The target is a HicB-like antitoxin domain-containing protein from Microcystis.

Target sequence: MEQQILEYFLSFKYPISIYPEEEGGYTALIPDLDGCITQGETLEEVMINIEEARELWIETVYFSGKKEITMPSKR

Starting nanobody, numbered sequentially along the chain: QVQLVESGGGLVQAGGSLRLSCAASGFTFSDYAMAWFRRAPGKEREFVAAISSSGSFTYYTDSVKGRFTISRDHAKNTVSLQMNSLRPEDTAVYYCARGDGKAVLIFEETYDYWGQGTRVTVSA

Folding the sequences together gives this model.
Amino acid sequence: MEQQILEYFLSFKYPISIYPEEEGGYTALIPDLDGCITQGETLEEVMINIEEARELWIETVYFSGKKEITMPSKR
Amino acid sequence: QVQLVESGGGLVQAGGSLRLSCAASGFTFSDYAMAWFRRAPGKEREFVAAISSSGSFTYYTDSVKGRFTISRDHAKNTVSLQMNSLRPEDTAVYYCARGDGKAVLIFEETYDYWGQGTRVTVSA
């Protein structure tokens, strides 16, 4: 039951990788969520964007059922 | 007017190569992530490859890793997809797409403009 509830999956906390770009701005990605990548001009902006990307990734996979939602890495 | 025009599709034998090109116009090309998607007969459109606005990050669906290479040329406003070691399952219409600036790179709903597509047929 817990695993079938969207809100349960949206509560997951994932490590985030952030890379400064030489021309300015940042790229952020969530390695545990395949293809969950975004960009922003400032650190504040990219953190907002990657949180929105995490939610979109989880929602899309949850409703499609085409992939398992990967659990956050603890190690 | 934003336009994306794909070219380079065609018929090729399995194991062969093709290079797709996407000419972009009507926007500041260097501000946007770009991607290739494809639609096989009877299937939904699926993600193939993406490249960040700067070109510093690329991402590929598992089935094409090591065989396809996405690249961009800011001087020519083009995105290319070099497809090597082609297989019959790569047969599809390939679409170029522009990210909306906040793109989650594998989901088509994060791309706001699309080309008309170029057909690739890989024969056994």

Every structure and every effect on binding described here was computed, not measured.

I'd call S52L+F57Y+V104M a predicted winner for binding the target. In the binder's CDR2 loop, S52 had only grazed target Q39, whereas leucine packed against target T27 and I37. The ring at 57 shifted from target T27 to L29 and I37. In CDR3, the loosely touching V104 became a methionine that lay against target I37 and formed a backbone-to-backbone hydrogen bond with it. All three new residues met the same strand residue, so better burial of its hydrophobic side chain plausibly helped. This variant became the current lead.

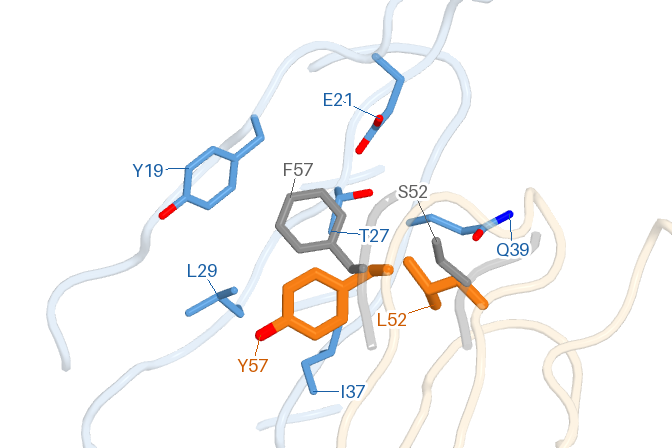
F57Y and S52L near target T27, L29, I37 and Q39, with old side chains in gray, new ones in orange and target residues in blue. The close-ups each come from a single predicted structure, whose polar contacts are dashed; only those that persist from model to model count as bonds in the text.

If K102Y+M104L+L105N were made, binding would probably be severely compromised. In the current lead, K102 had a salt bridge to target E52 and a backbone hydrogen bond to target T38, M104 held target I37, and L105 rested on target C36 and L56. The variant could not be placed with confidence. A polar asparagine may have suited that greasy patch poorly, but the three effects could not be separated.

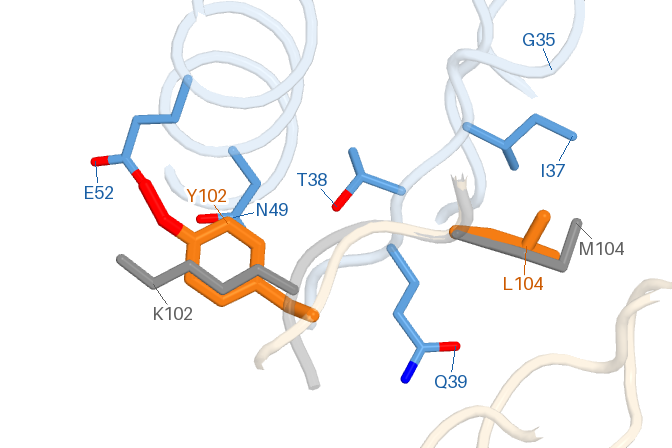
K102Y and M104L beside target I37, T38, N49 and E52.

The binder with M104V+T110G was expected to bind less avidly than the current lead. Valine kept the backbone hydrogen bond to target I37 but lost methionine's packing, and glycine gave up threonine's contact with target L56. Binder S56 gained a hydrogen bond to target E21, apparently too little to make up for two shortened side chains.

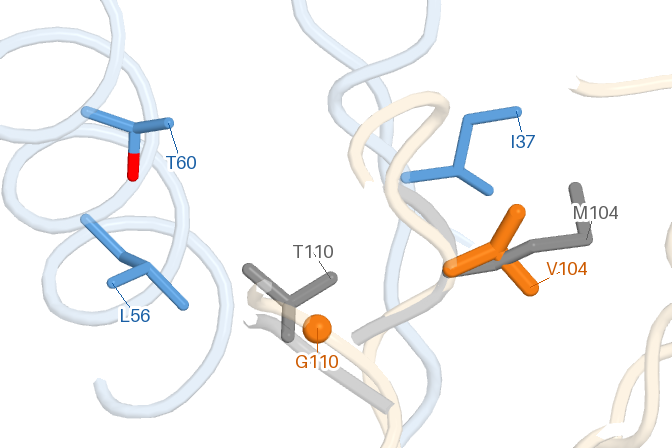
M104V and T110G with target I37, L56 and T60.

The modelled complex with Y57G+A103L+L105G bound less tightly than the current lead. Leucine at 103 reached target N49 as well as A53, but the glycines removed the packing of Y57 on target L29 and I37 and of L105 on target C36 and L56. Binder Y59 and F107 also lost some contact. Stripping large side chains, and perhaps loosening both loops, seemed to outweigh the additions.

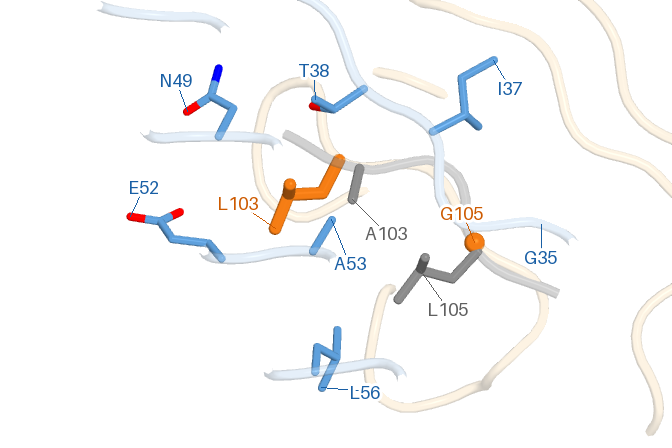
A103L and L105G near target G35, N49, A53 and L56.

For L52I+I106L+T110R, the prediction was that binding worsened. Isoleucine at 52 kept target T27 but traded I37 for Q39, while the new residues at 106 and 110 kept their predecessors' partners. Binder Y59 also slipped off target I37, and F107 off target K67. Isoleucine branches closer to the backbone than leucine and may have covered target I37 less well, though it was not tested alone.

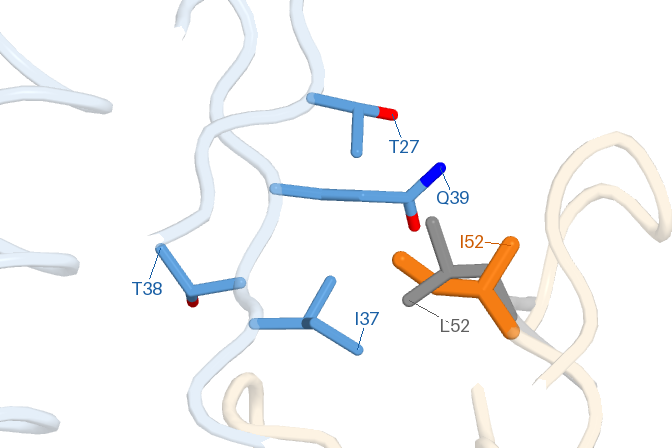
L52I among target T27, I37, T38 and Q39.

In silico, the affinity of S56H+M104R+F107V declined sharply relative to the current lead. No reliable binding arrangement emerged, leaving only the old contacts as clues. Binder S56 had been peripheral, but M104 had covered target I37, and F107 had spanned target W57, T60, V61 and K67. Putting a charge at one hydrophobic contact while shrinking another was a likely cause.

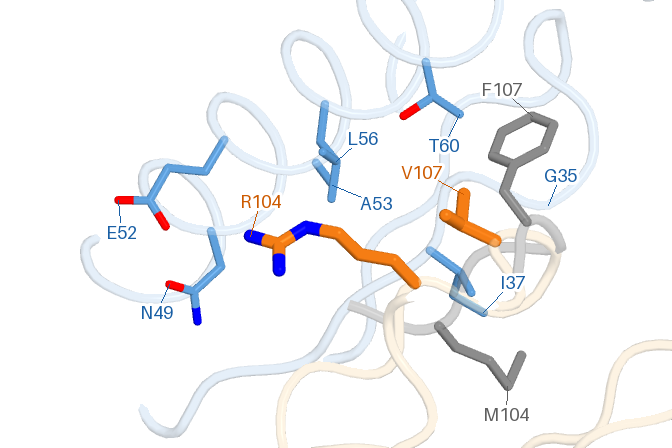
M104R and F107V with target I37, A53, L56 and T60.

I'd call I106L+F107P a heavy loser for predicted binding. Again, the binder's position was uncertain. I106, which lay against target D34 and G35, had kept those contacts as a leucine in an earlier variant, so suspicion fell on the proline. It removed the aromatic ring from the target's helical surface and would also restrict the loop's backbone.

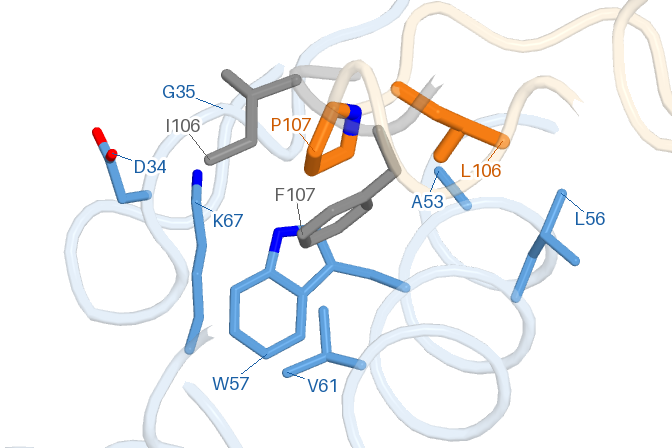
F107P and I106L near target D34, G35, W57, V61 and K67.

If G99R+D100T+K102Y were made, binding would probably be greatly improved. Tyrosine at 102 packed against target N49, giving up the salt bridge to target E52 and the backbone hydrogen bond to target T38. Binder L52 and A103 picked up contact with that threonine, although L52 left target T27. Neither 99 nor 100 had held a steady contact before, and now R99 merely brushed target L56. These contacts did not explain so large a gain, which may have involved the shape of CDR3. The variant became the current lead.

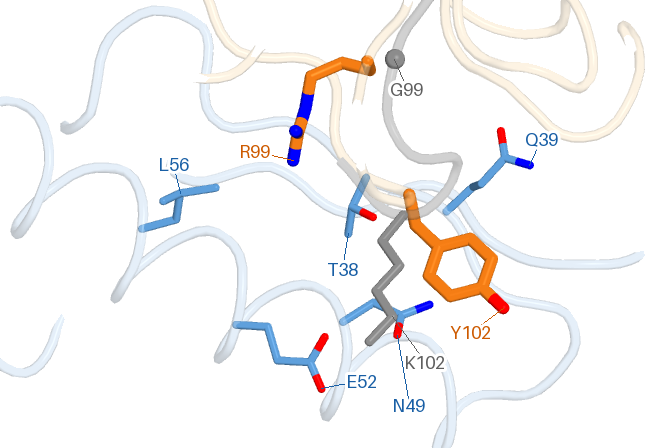
K102Y and G99R with target T38, N49, E52 and L56.

The binder with Y102T+L105I+T110D was predicted to bind far less avidly than the current lead. Threonine at 102 exchanged packing on target N49 for a backbone hydrogen bond to target T38, and aspartate at 110 added packing and a hydrogen bond with target T60. Isoleucine at 105, however, only skimmed target C36 and L56, where leucine had sat firmly. The new polar contacts apparently could not replace snug packing.

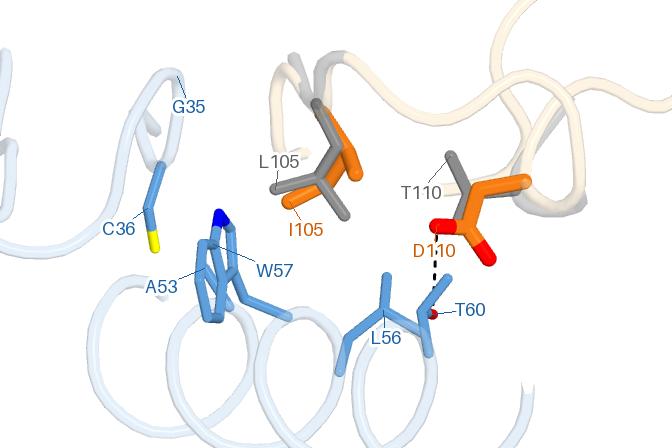
L105I and T110D beside target C36, L56, W57 and T60.

The computed complex with Y57F+Y102K bound about as tightly as the current lead, which stayed in place. Phenylalanine still covered target T27, L29 and I37, and lysine still met target N49, though binder S54 lost a hydrogen bond to target Q39. Unless the effects cancelled, neither the hydroxyl at 57 nor the ring at 102 was essential, which pointed to 99 or 100 as the source of the earlier gain.

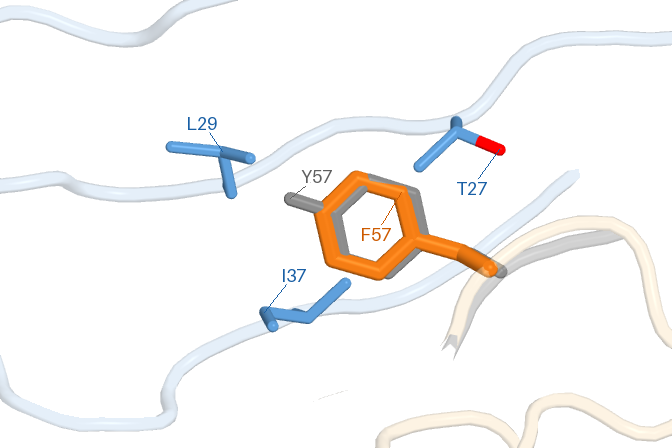
Y57F against target T27, L29 and I37.

With S56V+Y57K+Y59V, predicted binding worsened drastically. Position 56 stayed against target E21, but lysine at 57 lost target L29 and brought a charge to a largely nonpolar patch. Valine at 59 kept target I37 while losing tyrosine's hydrogen bond to target D34 and its packing on target G35. Both rings probably supplied coverage that their replacements could not.

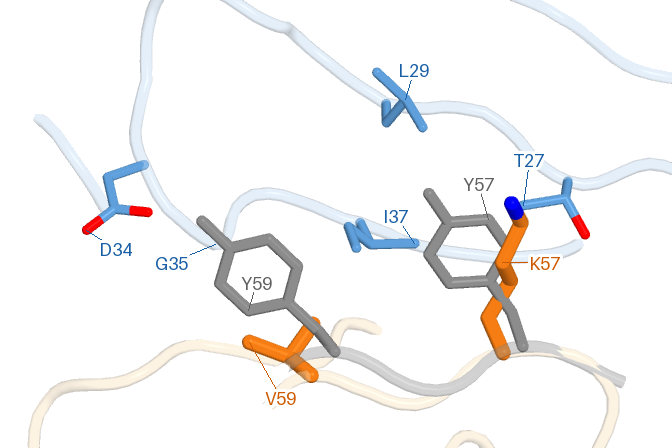
Y57K and Y59V near target L29, D34, G35 and I37.

In silico, the affinity of S56N+D112P improved over the current lead. Asparagine lay against target E21 as serine had, and position 112 had no stable target contact before or after. The differences appeared elsewhere: L52 regained target T27, T110 reached target T60, Y102 moved from target N49 to Q39, and A103 lost its packing on target T38. Proline might have stiffened the base of CDR3, but the contacts gave no direct explanation. Both substitutions were carried forward.

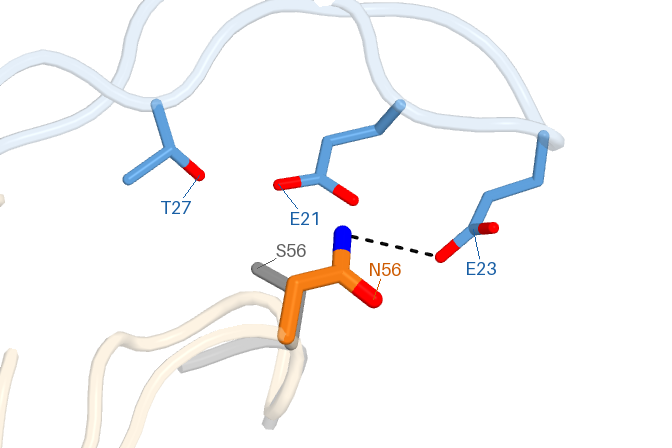
S56N beside target E21, E23 and T27.

I'd call N56D+M104V+F107Y a predicted loser by a wide margin. Aspartate at 56 put a negative charge next to target E21, where asparagine had been neutral. Valine at 104 again kept its backbone hydrogen bond without packing on target I37, and binder L52 lost target T27 and I37. Tyrosine at 107 retained phenylalanine's partners, making repulsion and lost packing the likelier causes.

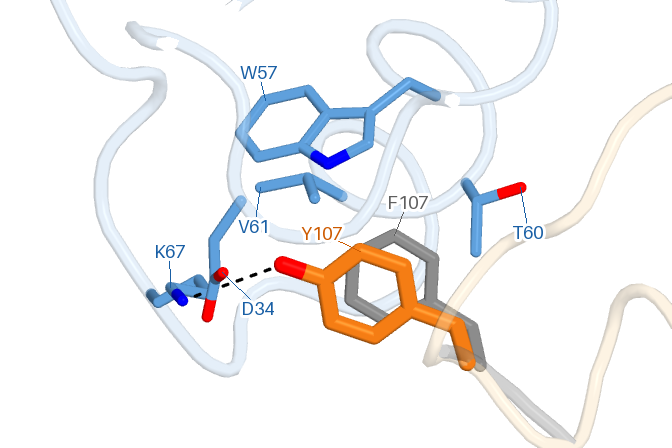
F107Y with target W57, T60, V61 and K67.

If S53Q+R99I+F107V were made, binding would probably be badly weakened. Binder S53 had hydrogen-bonded to target Q39 through both backbone and side chain, R99 had lightly touched target L56, and F107 had covered the patch around target W57. As with the earlier variant containing F107V, no trustworthy complex was obtained. That fitted a need for the ring without clearing the other substitutions.

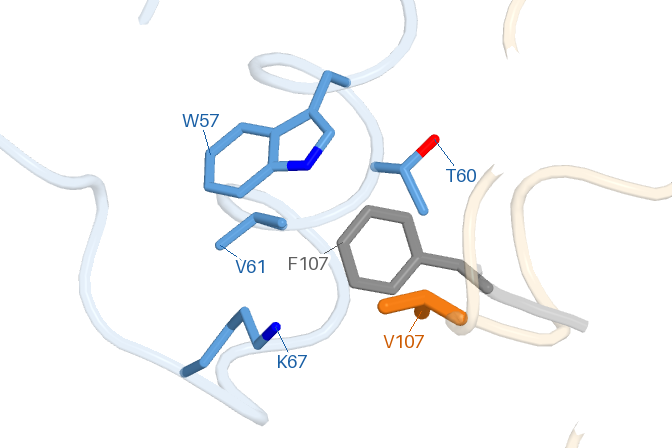
F107V facing target W57, T60, V61 and K67.

The binder with Y57F+R99V was expected to bind much less avidly than the current lead. Phenylalanine kept the same partners and had appeared harmless before, which implicated R99V. Valine lost only a glancing contact with target L56, but binder Y102 and A103 shifted their contacts, L52 left target T38, and S54 lost its hydrogen bonds to target Q39. Arginine may therefore have helped indirectly, by positioning the loops.

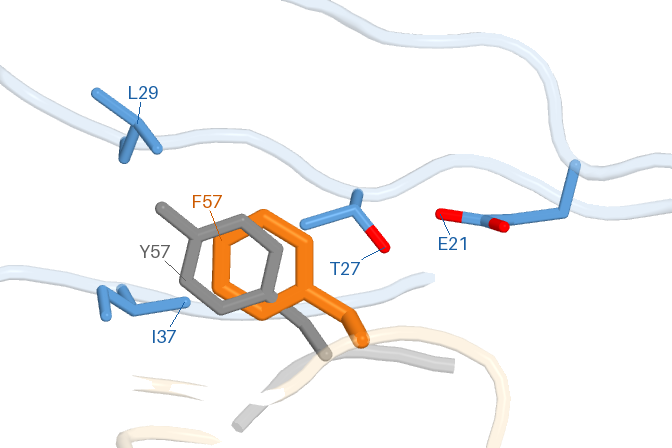
Y57F with target E21, T27, L29 and I37.

The modelled complex with S54G+Y59D bound far less tightly than the current lead. Glycine kept the backbone hydrogen bond to target Q39 but lost the one from serine's side chain, and binder N56 came away from target E21. At 59, a tyrosine that had hydrogen-bonded to target D34 and covered target G35 and I37 became an aspartate close to that same D34, probably turning attraction into repulsion.

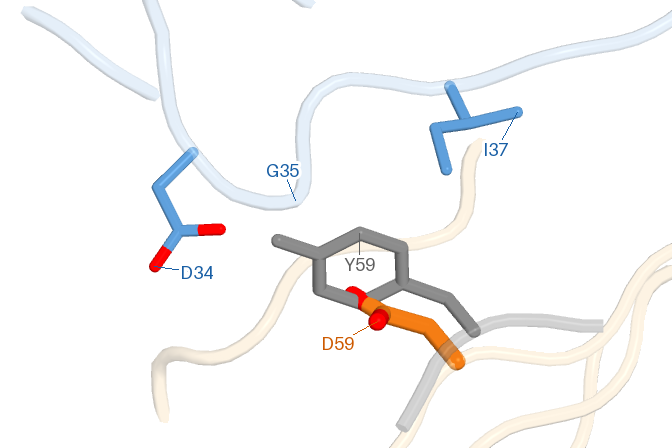
Y59D near target D34, G35 and I37.

For S53I+Y57A+F107L, the computed consequence was much weaker binding. Isoleucine could not supply serine's side-chain hydrogen bond to target Q39. Alanine touched that glutamine but abandoned target T27, L29 and I37, and leucine at 107 lost target W57 and scarcely reached T60, V61 and K67. A new salt bridge from binder E109 to target K66 evidently did not offset losses in both loops.

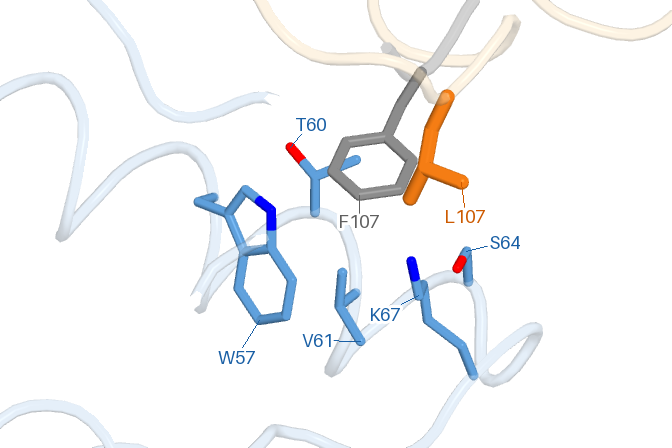
F107L beside target W57, T60, V61, S64 and K67.

The best design overall carried S52L+S56N+F57Y+G99R+D100T+K102Y+V104M+D112P. It had a confidently modelled interface and was predicted to bind far better than the starting nanobody.

Final sequence: QVQLVESGGGLVQAGGSLRLSCAASGFTFSDYAMAWFRRAPGKEREFVAAILSSGNYTYYTDSVKGRFTISRDHAKNTVSLQMNSLRPEDTAVYYCARRTGYAMLIFEETYPYWGQGTRVTVSA

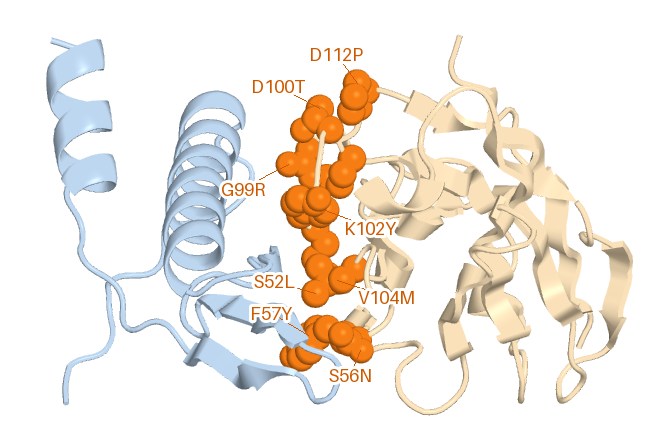
The final complex, with the target in pale blue, the binder in pale orange and side chains that differ from the start as orange spheres.

The predictions favored a binder that covered two surfaces of this target. On the strands around target I37, they preferred leucine at 52, an aromatic ring at 57, tyrosine at 59 to reach target D34, and methionine at 104 to add packing to a backbone hydrogen bond. Small polar serines at 53 and 54 secured target Q39. On the helical surface around target L56, W57 and T60, they preferred leucine at 105 and phenylalanine at 107, supported by threonine at 110. Arginine at 99 seemed worth keeping despite its slight contact, as did the pairing of N56 and P112, while 102 appeared to accept tyrosine or lysine.

Because substitutions always came in groups, these preferences remained inferences. The predictions disfavored variants that put acidic residues at 56 or 59, opposite target E21 and D34, removed the rings at 57, 59 or 107, or placed isoleucine or valine at 52, 104 or 105, where shape seemed to matter as well as hydrophobicity.